# Fitting a minibinder to the strands and helix of an Amphi-Trp domain

The surface this binder covers is made of β-strand edges and the largely hydrophobic face of a helix. It belongs to an Amphi-Trp domain-containing protein from Gilvimarinus, and the sequence shown may be just one domain of it.

Target: MSREKNSFRHESLQDTQSIRNLLQALMDGIDAGELSFSEGKDTLTLTPQGLMQVKVTAQREDAYNRVNLRVSWHEQSDTDSKQKNLKINGKSIRK

The starting binder has 67 residues: MRFYYLELNLRFEGGRIRLRLVVGESDDDDEDDEPVSVEDLIRILEALIAAIEALAEEAEEEEREED

The predicted pose of the binder on its target:
């Protein structure tokens, strides 16, 4: 309970076109440097940039194939968008 | 310094795909680190789309009452 709104989960049954649309949206957001996920009133916005760690696995379970994609990256905190202003004695050294 | 992850799980069930999408905060670097640039990740995703379409077509053919 210490990490409310730090995650987003979605589960559904989709057709292939919907999955293609999902992946296209992921590519578009990653290329733009901003990914947003919304469900109802919950929204999680991420800014994946720099080097990212990627893992793709595929396995066959009896009659079904399964694909897993995991991407991870480091993001700056909420305050990093303040241009990393350093203050000494209350005075910003850069604007 | 926060590590975030996105995990996408697809299970091909004939003409349908069971999707699970999880996005969350991670306190651990992925030990299978394969660092890629954003550009390279997009190319990987493009290849994944093609693979998904092929897998979905294969699963649909298997579901057409054939083994």
């Amino acid at each position: 309970m210490s990490r409310e709104k730090n995650s987003f989960r979605h589960e559904s049954l989709q057709d292939t076109q919907s999955i293609r649309n999902l992946l296209q949206a992921l590519m578009d957001g990653i290329d733009a440097g901003e990914l947003s996920f919304s469900e109802g009133k919950d929204t999680l916005t991420l800014t994946p940039q720099g080097l990212m760690q990627v893992k793709v696995t595929a396995q066959r379970e009896d009659a079904y194939n399964r694909v897993n994609l995991r991407v991870s990256w480091h993001e700056q905190s909420d305050t990093d968008s303040k241009q990393k202003n350093l203050k000494i004695n209350g005075k910003s050294i850069r604007k | 310094m926060r590590f975030y992850y996105l995990e996408l799980n697809l299970r091909f069930e004939g003409g349908r795909i069971r999707l699970r999408l999880v996005v969350g905060e991670s306190d651990d670097d992925d030990e299978d680190d394969e660092p890629v640039s954003v550009e390279d990740l997009i190319r990987i995703l493009e290849a994944l789309i093609a693979a998904i379409e092929a897998l979905a077509e294969e699963a649909e053919e298997e579901e057409r009452e054939e083994d």

Binder strand 1 pairs with target N65 to W73, strand 2 with target F8 to Q14, and the short strand 3 with the target near M52. An acidic loop precedes strand 3, and the binder's helix lies against target T16 to D31.

Nothing here was tested in a lab: all structures and effects on binding are a model's predictions. Each variant edits the template, the best binder so far, and is compared with it.

## Along strand 1 and the helix

Binder L10 rests against target I19, while binder E34 only grazes target M52 to V54. Is L10F+E34V likely to harm binding?

Prediction: no, it is likely neutral, and the template stays. F10 adds contact with target V67, and V34 makes a backbone hydrogen bond to target V54. There seems to be room for a ring at position 10, without evident benefit.

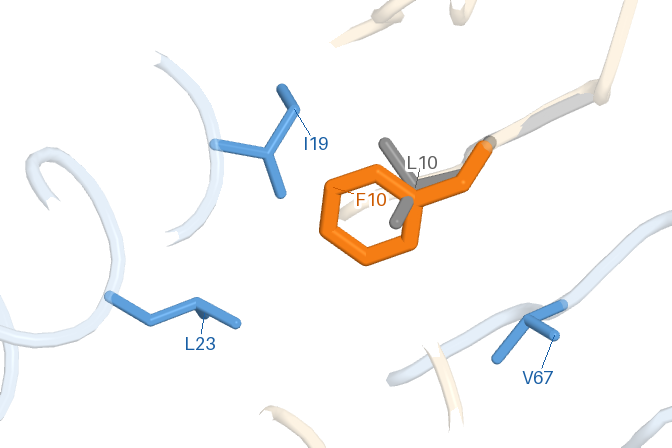
L10F beside target I19, L23 and V67, with the old side chain gray, the new one orange and target residues blue. Only one of the repeated predictions is pictured each time, with dashes for its possible hydrogen bonds; a bond that most other predictions lack is treated as absent in the text.

Binder M1 lies against target H74, and binder R2 bonds through its backbone to target E75. What does M1S+R2K do to the strength of the complex?

Prediction: it strengthens it, and this variant becomes the template. S1 and K2 make the same contacts as their predecessors, so the contacts do not explain the gain.

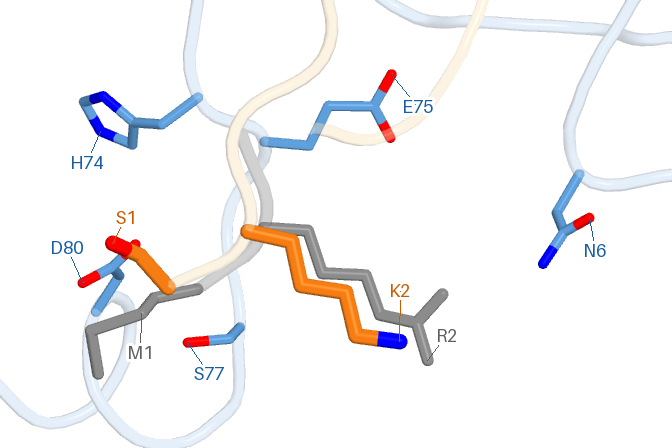
M1S+R2K near target H74 and E75.

Binder F3 touches target H74, and binder I49 meets target R20 and L23. Is F3Y+I49T a help, a hindrance or neither?

Prediction: neither, really, so it is set aside. Y3 also reaches target W73, and T49 keeps both of isoleucine's partners. Threonine shares isoleucine's branched shape, which may preserve the fit, though the edits could also offset each other.

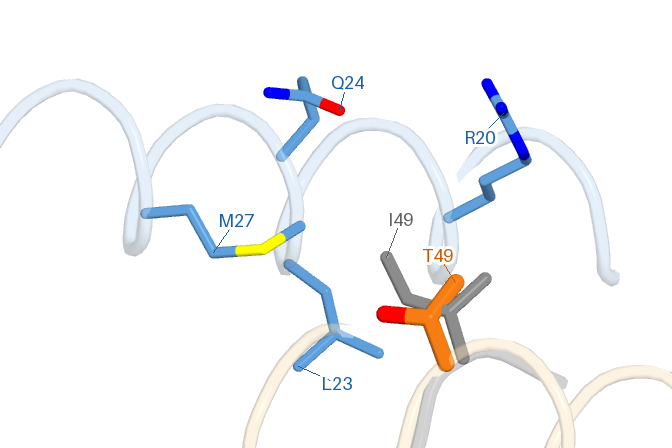
I49T beside target R20, L23 and M27.

## The hairpin tip and the exposed edges

Binder E13, near the turn between strands 1 and 2, leans on target Y64. Binder D33, in the acidic loop, touches target Q53 and K55. Will E13P+D33F let the binder engage the target more strongly?

Prediction: no, less strongly, and the template stays. F33 spreads onto target V54 and R70, but P13 all but leaves target Y64. Proline lacks a backbone NH and may distort the hairpin, although either edit could be responsible.

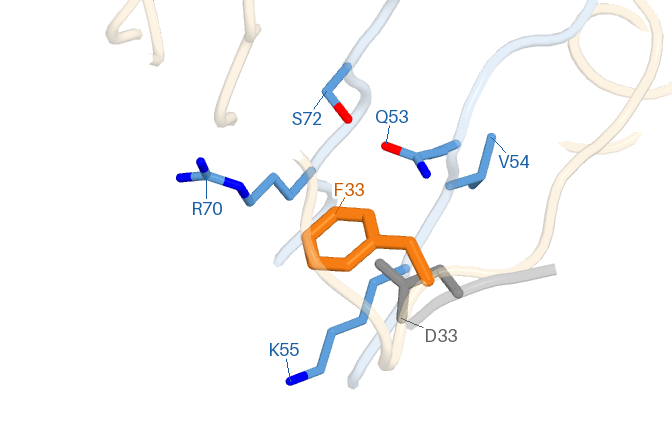
D33F among target Q53, V54, K55 and R70.

On the helix, binder E46 touches target M27, and binder E53 forms a salt bridge with target R20. Is E46S+E53M likely to be harmful?

Prediction: no, likely neutral, and it is not kept. S46 hardly reaches target M27, while M53 lies against target T16 and R20. Nonpolar contact may make up for the lost salt bridge.

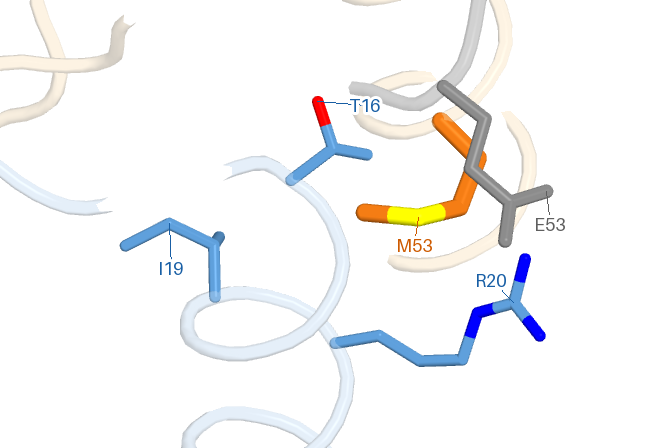
E53M beside target T16, I19 and R20.

Binder E25 just brushes target N6, and binder E13 still leans on target Y64. How does E13N+E25K affect the strength of the complex?

Prediction: it weakens it, so the template stands. K25 gains a backbone hydrogen bond to target N6, but N13 loses target Y64, and the salt bridge from binder E7 to target R70 disappears. Those losses may outweigh the new bond.

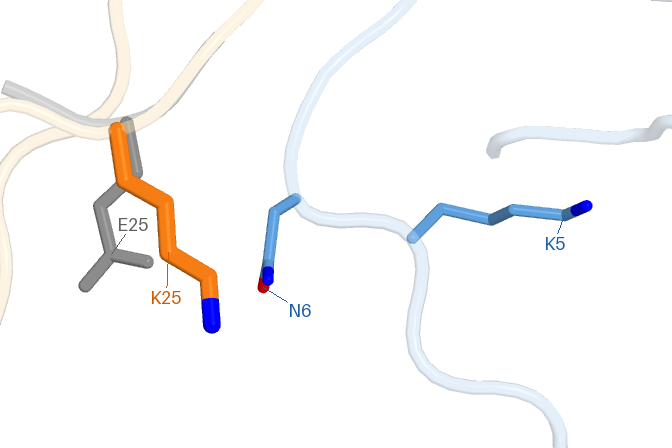
E25K near target K5 and N6.

Across the turn from binder E13 and its partner, target Y64, binder R16 rests on target L13. What is your verdict on E13W+R16Q: help, hindrance or neither?

Prediction: a hindrance, and it is dropped. W13 keeps contact with target Y64, whereas Q16 only skims target L13 and Q14. Arginine's longer chain may cover the leucine better. All three replacements of binder E13 accompany a setback, hinting that glutamate suits this spot, but none is tested alone.

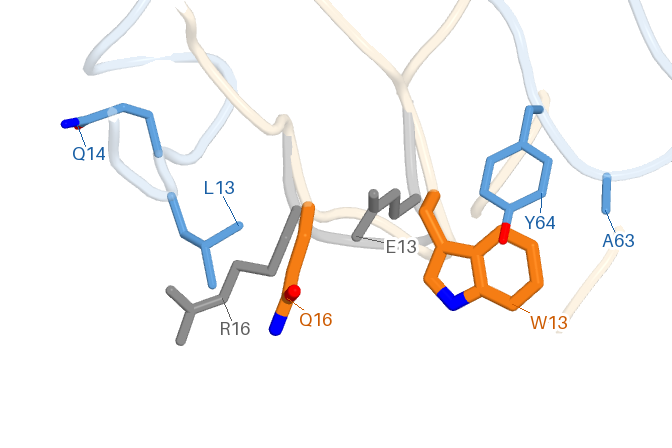
E13W+R16Q with target L13, Q14, A63 and Y64.

## The acidic loop and the helix face

Binder D32 has no lasting target contact, and binder E46 touches target M27. Will D32E+E46Q make the binder hold on more strongly?

Prediction: no, about as strongly, and the template is unchanged. E32 remains free and Q46 still touches target M27. As with serine earlier, position 46 appears not to need a charge.

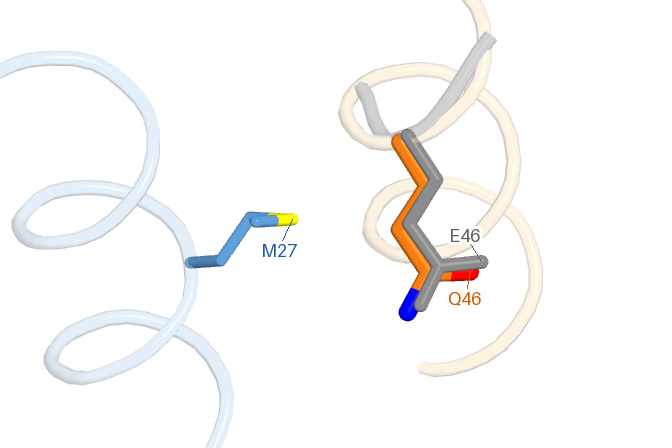
E46Q beside target M27.

Binder E31 grazes target Q53, and binder L55 lies against target N65. Is E31D+L55A likely to hurt binding?

Prediction: yes, it is likely harmful, and it is discarded. D31 grazes the same residue, but A55 loses steady contact, and binder F12 parts from target V67. Alanine probably leaves a gap where leucine supported the packing.

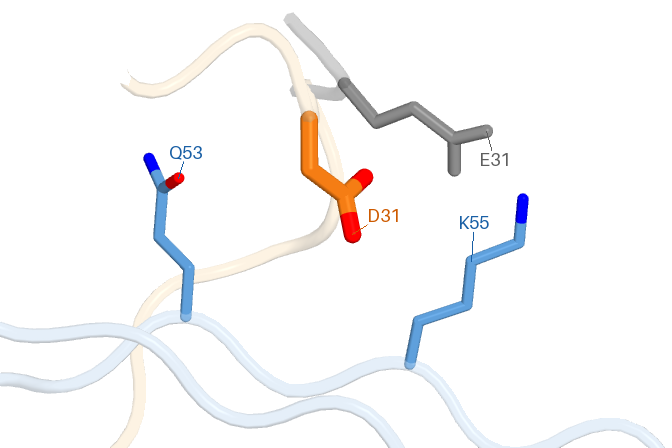
E31D near target Q53 and K55.

Binder D29 makes no steady target contact, while binder L45 sits between target M27 and L69. What does D29N+L45Y do to the complex?

Prediction: it weakens it greatly, and the template stays. N29 hydrogen-bonds to target Q53, and Y45 adds target L26 and I30. However, binder L8 loses target L69 and binder L48 loses target L23. A rigid ring with a polar hydroxyl may fit this greasy core poorly, however many neighbours it touches.

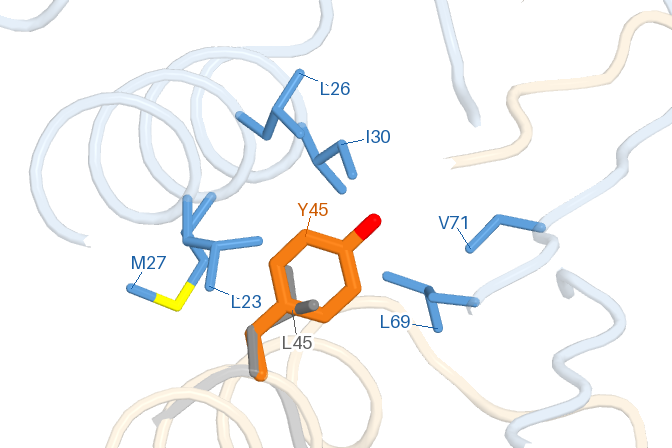
L45Y among target L23, L26, M27, I30, L69 and V71.

## The paired strands and their neighbours

Binder Y4 covers target L46, W73 and E75, and binder L55 meets target N65. Would you call Y4L+L55E a help, a hindrance or neither?

Prediction: a hindrance, so it is not kept. E55 hydrogen-bonds to target N65, but L4 falls short of target L46, and binder L8, L45 and L48 all lose target L69. A smaller residue at 4 and a charge at 55 could each loosen the hydrophobic packing.

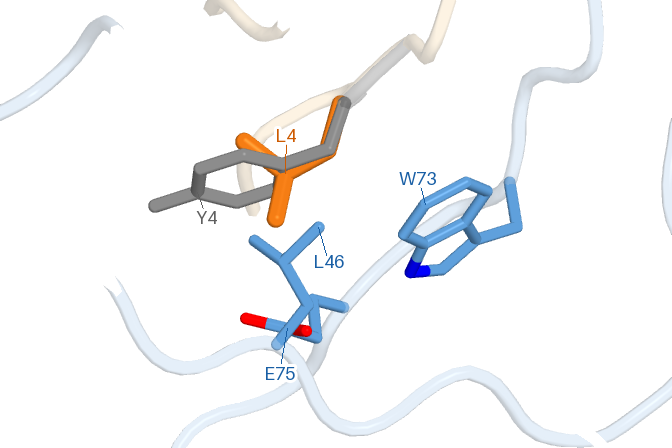
Y4L beside target L46, W73 and E75.

Binder R18 rests on target L13, and binder I49 on target R20 and L23. Will R18P+I49T tighten the binder's grip?

Prediction: no, it loosens it, and the template stands. Both new residues keep those partners, yet binder E7, L8 and N9 each lose a contact. Since I49T appeared in a neutral variant, suspicion falls on proline, which may disrupt the hairpin's hydrogen bonding.

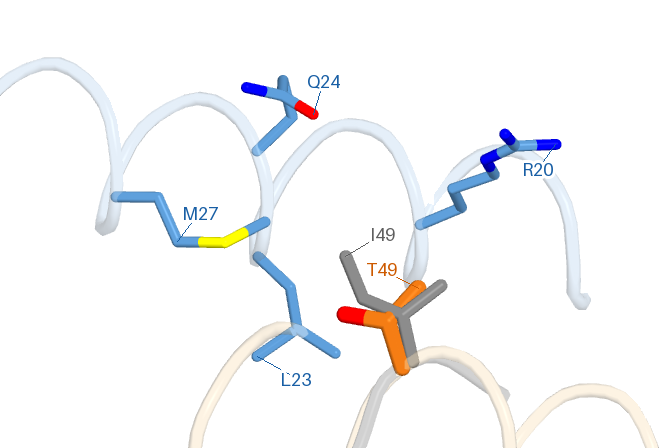
I49T near target R20, L23, Q24 and M27.

Binder L6 touches target L26, F37 and W73, while binder L19 touches target H10, Q14, I19 and L22. Is L6I+L19Y likely to be harmful?

Prediction: no, likely neutral, and it is set aside. I6 gives up target L26, while Y19 adds a hydrogen bond to target H10 and packing against target S12. Tyrosine may be tolerated here because its hydroxyl finds a polar partner.

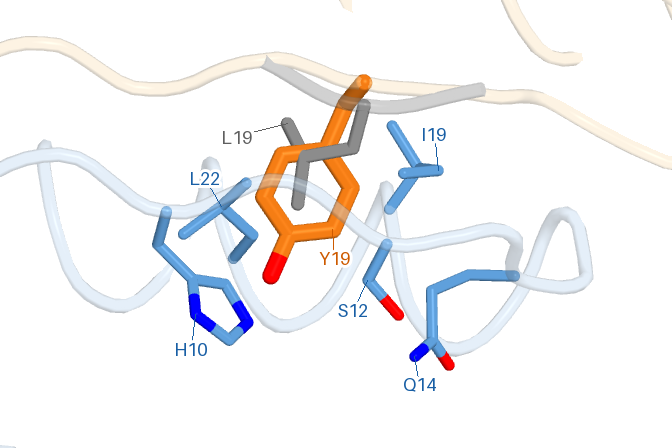
L19Y among target H10, S12, Q14, I19 and L22.

Binder Y5 lies over target R70 and S72, and binder D33 touches target Q53 and K55. What does Y5F+D33G do to the strength of the complex?

Prediction: it strengthens it, and both edits enter the template. F5 keeps tyrosine's partners, G33 barely meets the target, and binder E7 and D30 now pack against target R70. Losing the hydroxyl or freeing the loop may let these acids settle around the arginine; the two effects cannot be separated.

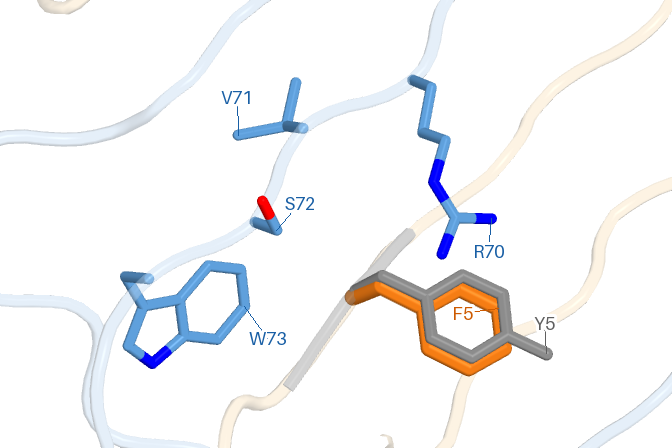
Y5F over target R70, V71, S72 and W73.

Binder L8 nestles against target L22 and L69, and binder F12 against target N65 and V67. Is L8Q+F12R a help, a hindrance or neither?

Prediction: a major hindrance, and it is dropped. Q8 and R12 retain their backbone hydrogen bonds but lose all that side-chain packing. Polar groups are costly to bury, and strand pairing alone seems unable to compensate.

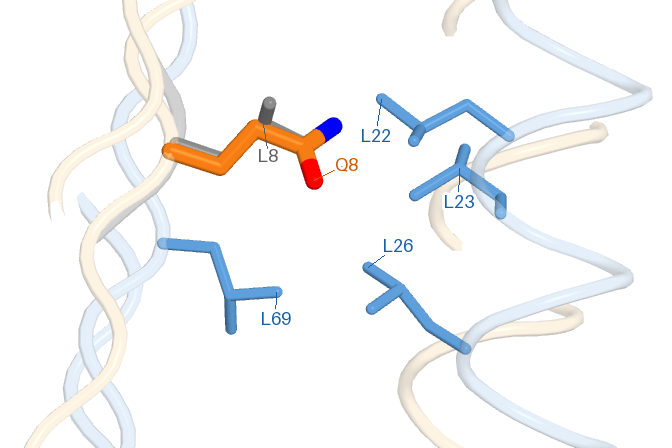
L8Q beside target L22, L23, L26 and L69.

## Where the helix meets strand 1

Binder L48 touches target L23 and L69, and binder E53 forms its salt bridge with target R20. Will L48V+E53Q let the binder engage more strongly?

Prediction: no, less strongly, so the template stays. V48 touches target V56 instead, and Q53 scarcely meets target T16 or R20. Valine may be too short to bridge the two leucines, and glutamine, unlike methionine earlier, offers little packing in place of the salt bridge.

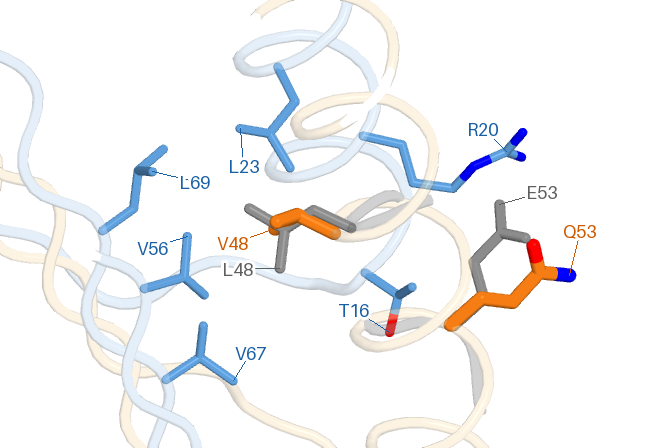
L48V+E53Q with target T16, R20, L23, V56 and L69.

Binder F3 touches target H74, and binder N9 hydrogen-bonds to target R66 and N68. Is F3Y+N9D likely to harm binding?

Prediction: yes, likely harmful, and it is not kept. Y3 again reaches target W73, and D9 forms a salt bridge with target R66, but binder E7, L8 and F12 each lose a contact. F3Y was tolerated before, so aspartate, a poor strand former, is the likelier cause.

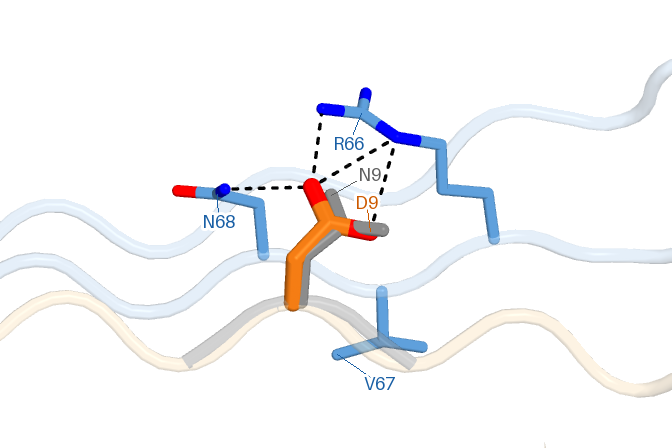
N9D beside target R66, V67 and N68.

The template still has binder F3 against target H74 and binder L45 against target M27 and L69. What does F3Y+L45M do to the complex?

Prediction: it strengthens it, and this variant becomes the template. Y3 adds target W73, while M45 trades target L69 for L26 and I30, and binder I49 gains target M27. Flexible, nonpolar methionine may fit where tyrosine seemed not to. Neither earlier variant with F3Y improved, which points to M45 without isolating it.

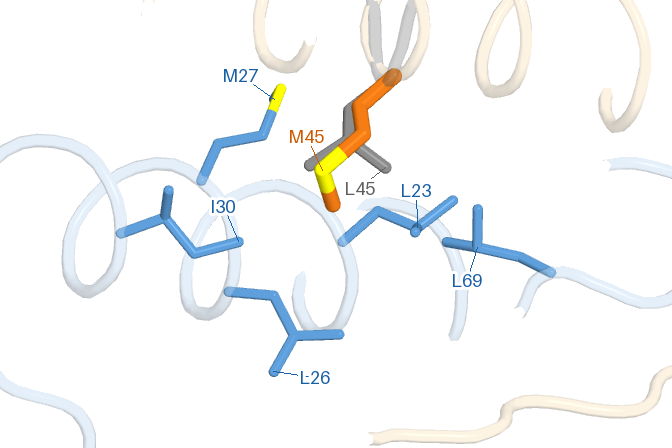
L45M among target L23, L26, M27, I30 and L69.

## What this surface asks of a binder

The best design carries M1S+R2K+F3Y+Y5F+D33G+L45M. It is predicted to bind far better than the starting binder, with a confidently modelled interface.

Final sequence: SKYYFLELNLRFEGGRIRLRLVVGESDDDDEDGEPVSVEDLIRIMEALIAAIEALAEEAEEEEREED

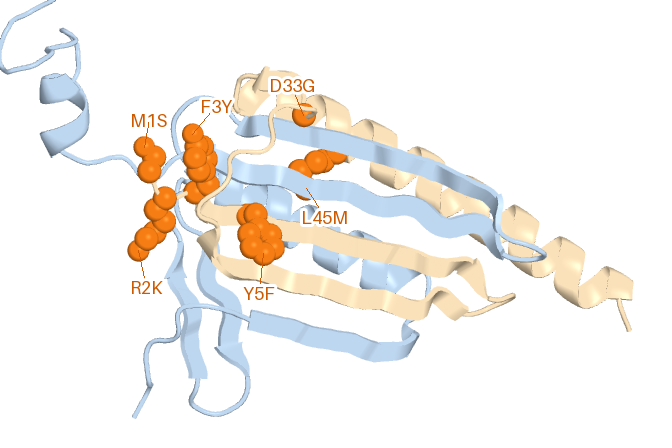
The final complex, with the target pale blue, the binder pale orange and side chains that differ from the start as orange spheres.

The predictions favor intact strand pairing around a hydrophobic core, though paired edits leave individual roles uncertain. On the binder, they favor leucine at 8 and 48 and phenylalanine at 12, facing target L23, L69 and V67. Methionine suits binder position 45, against target L26, M27 and I30, and leucine suits 55. Aromatic rings at binder positions 3 to 5 cover target R70 to E75.

Around the core, the favored binder has serine and lysine at 1 and 2, glycine at 33, and E7 and D30 beside target R70. It retains N9, E13 and R16, while positions 10, 19 and 46 appear more forgiving.

The predictions argue against proline in the binder's hairpin, polar side chains at 8 and 12, tyrosine at 45, aspartate at 9, and shorter residues at 4, 48 or 55. An added hydrogen bond or salt bridge does not appear to repay disturbed packing.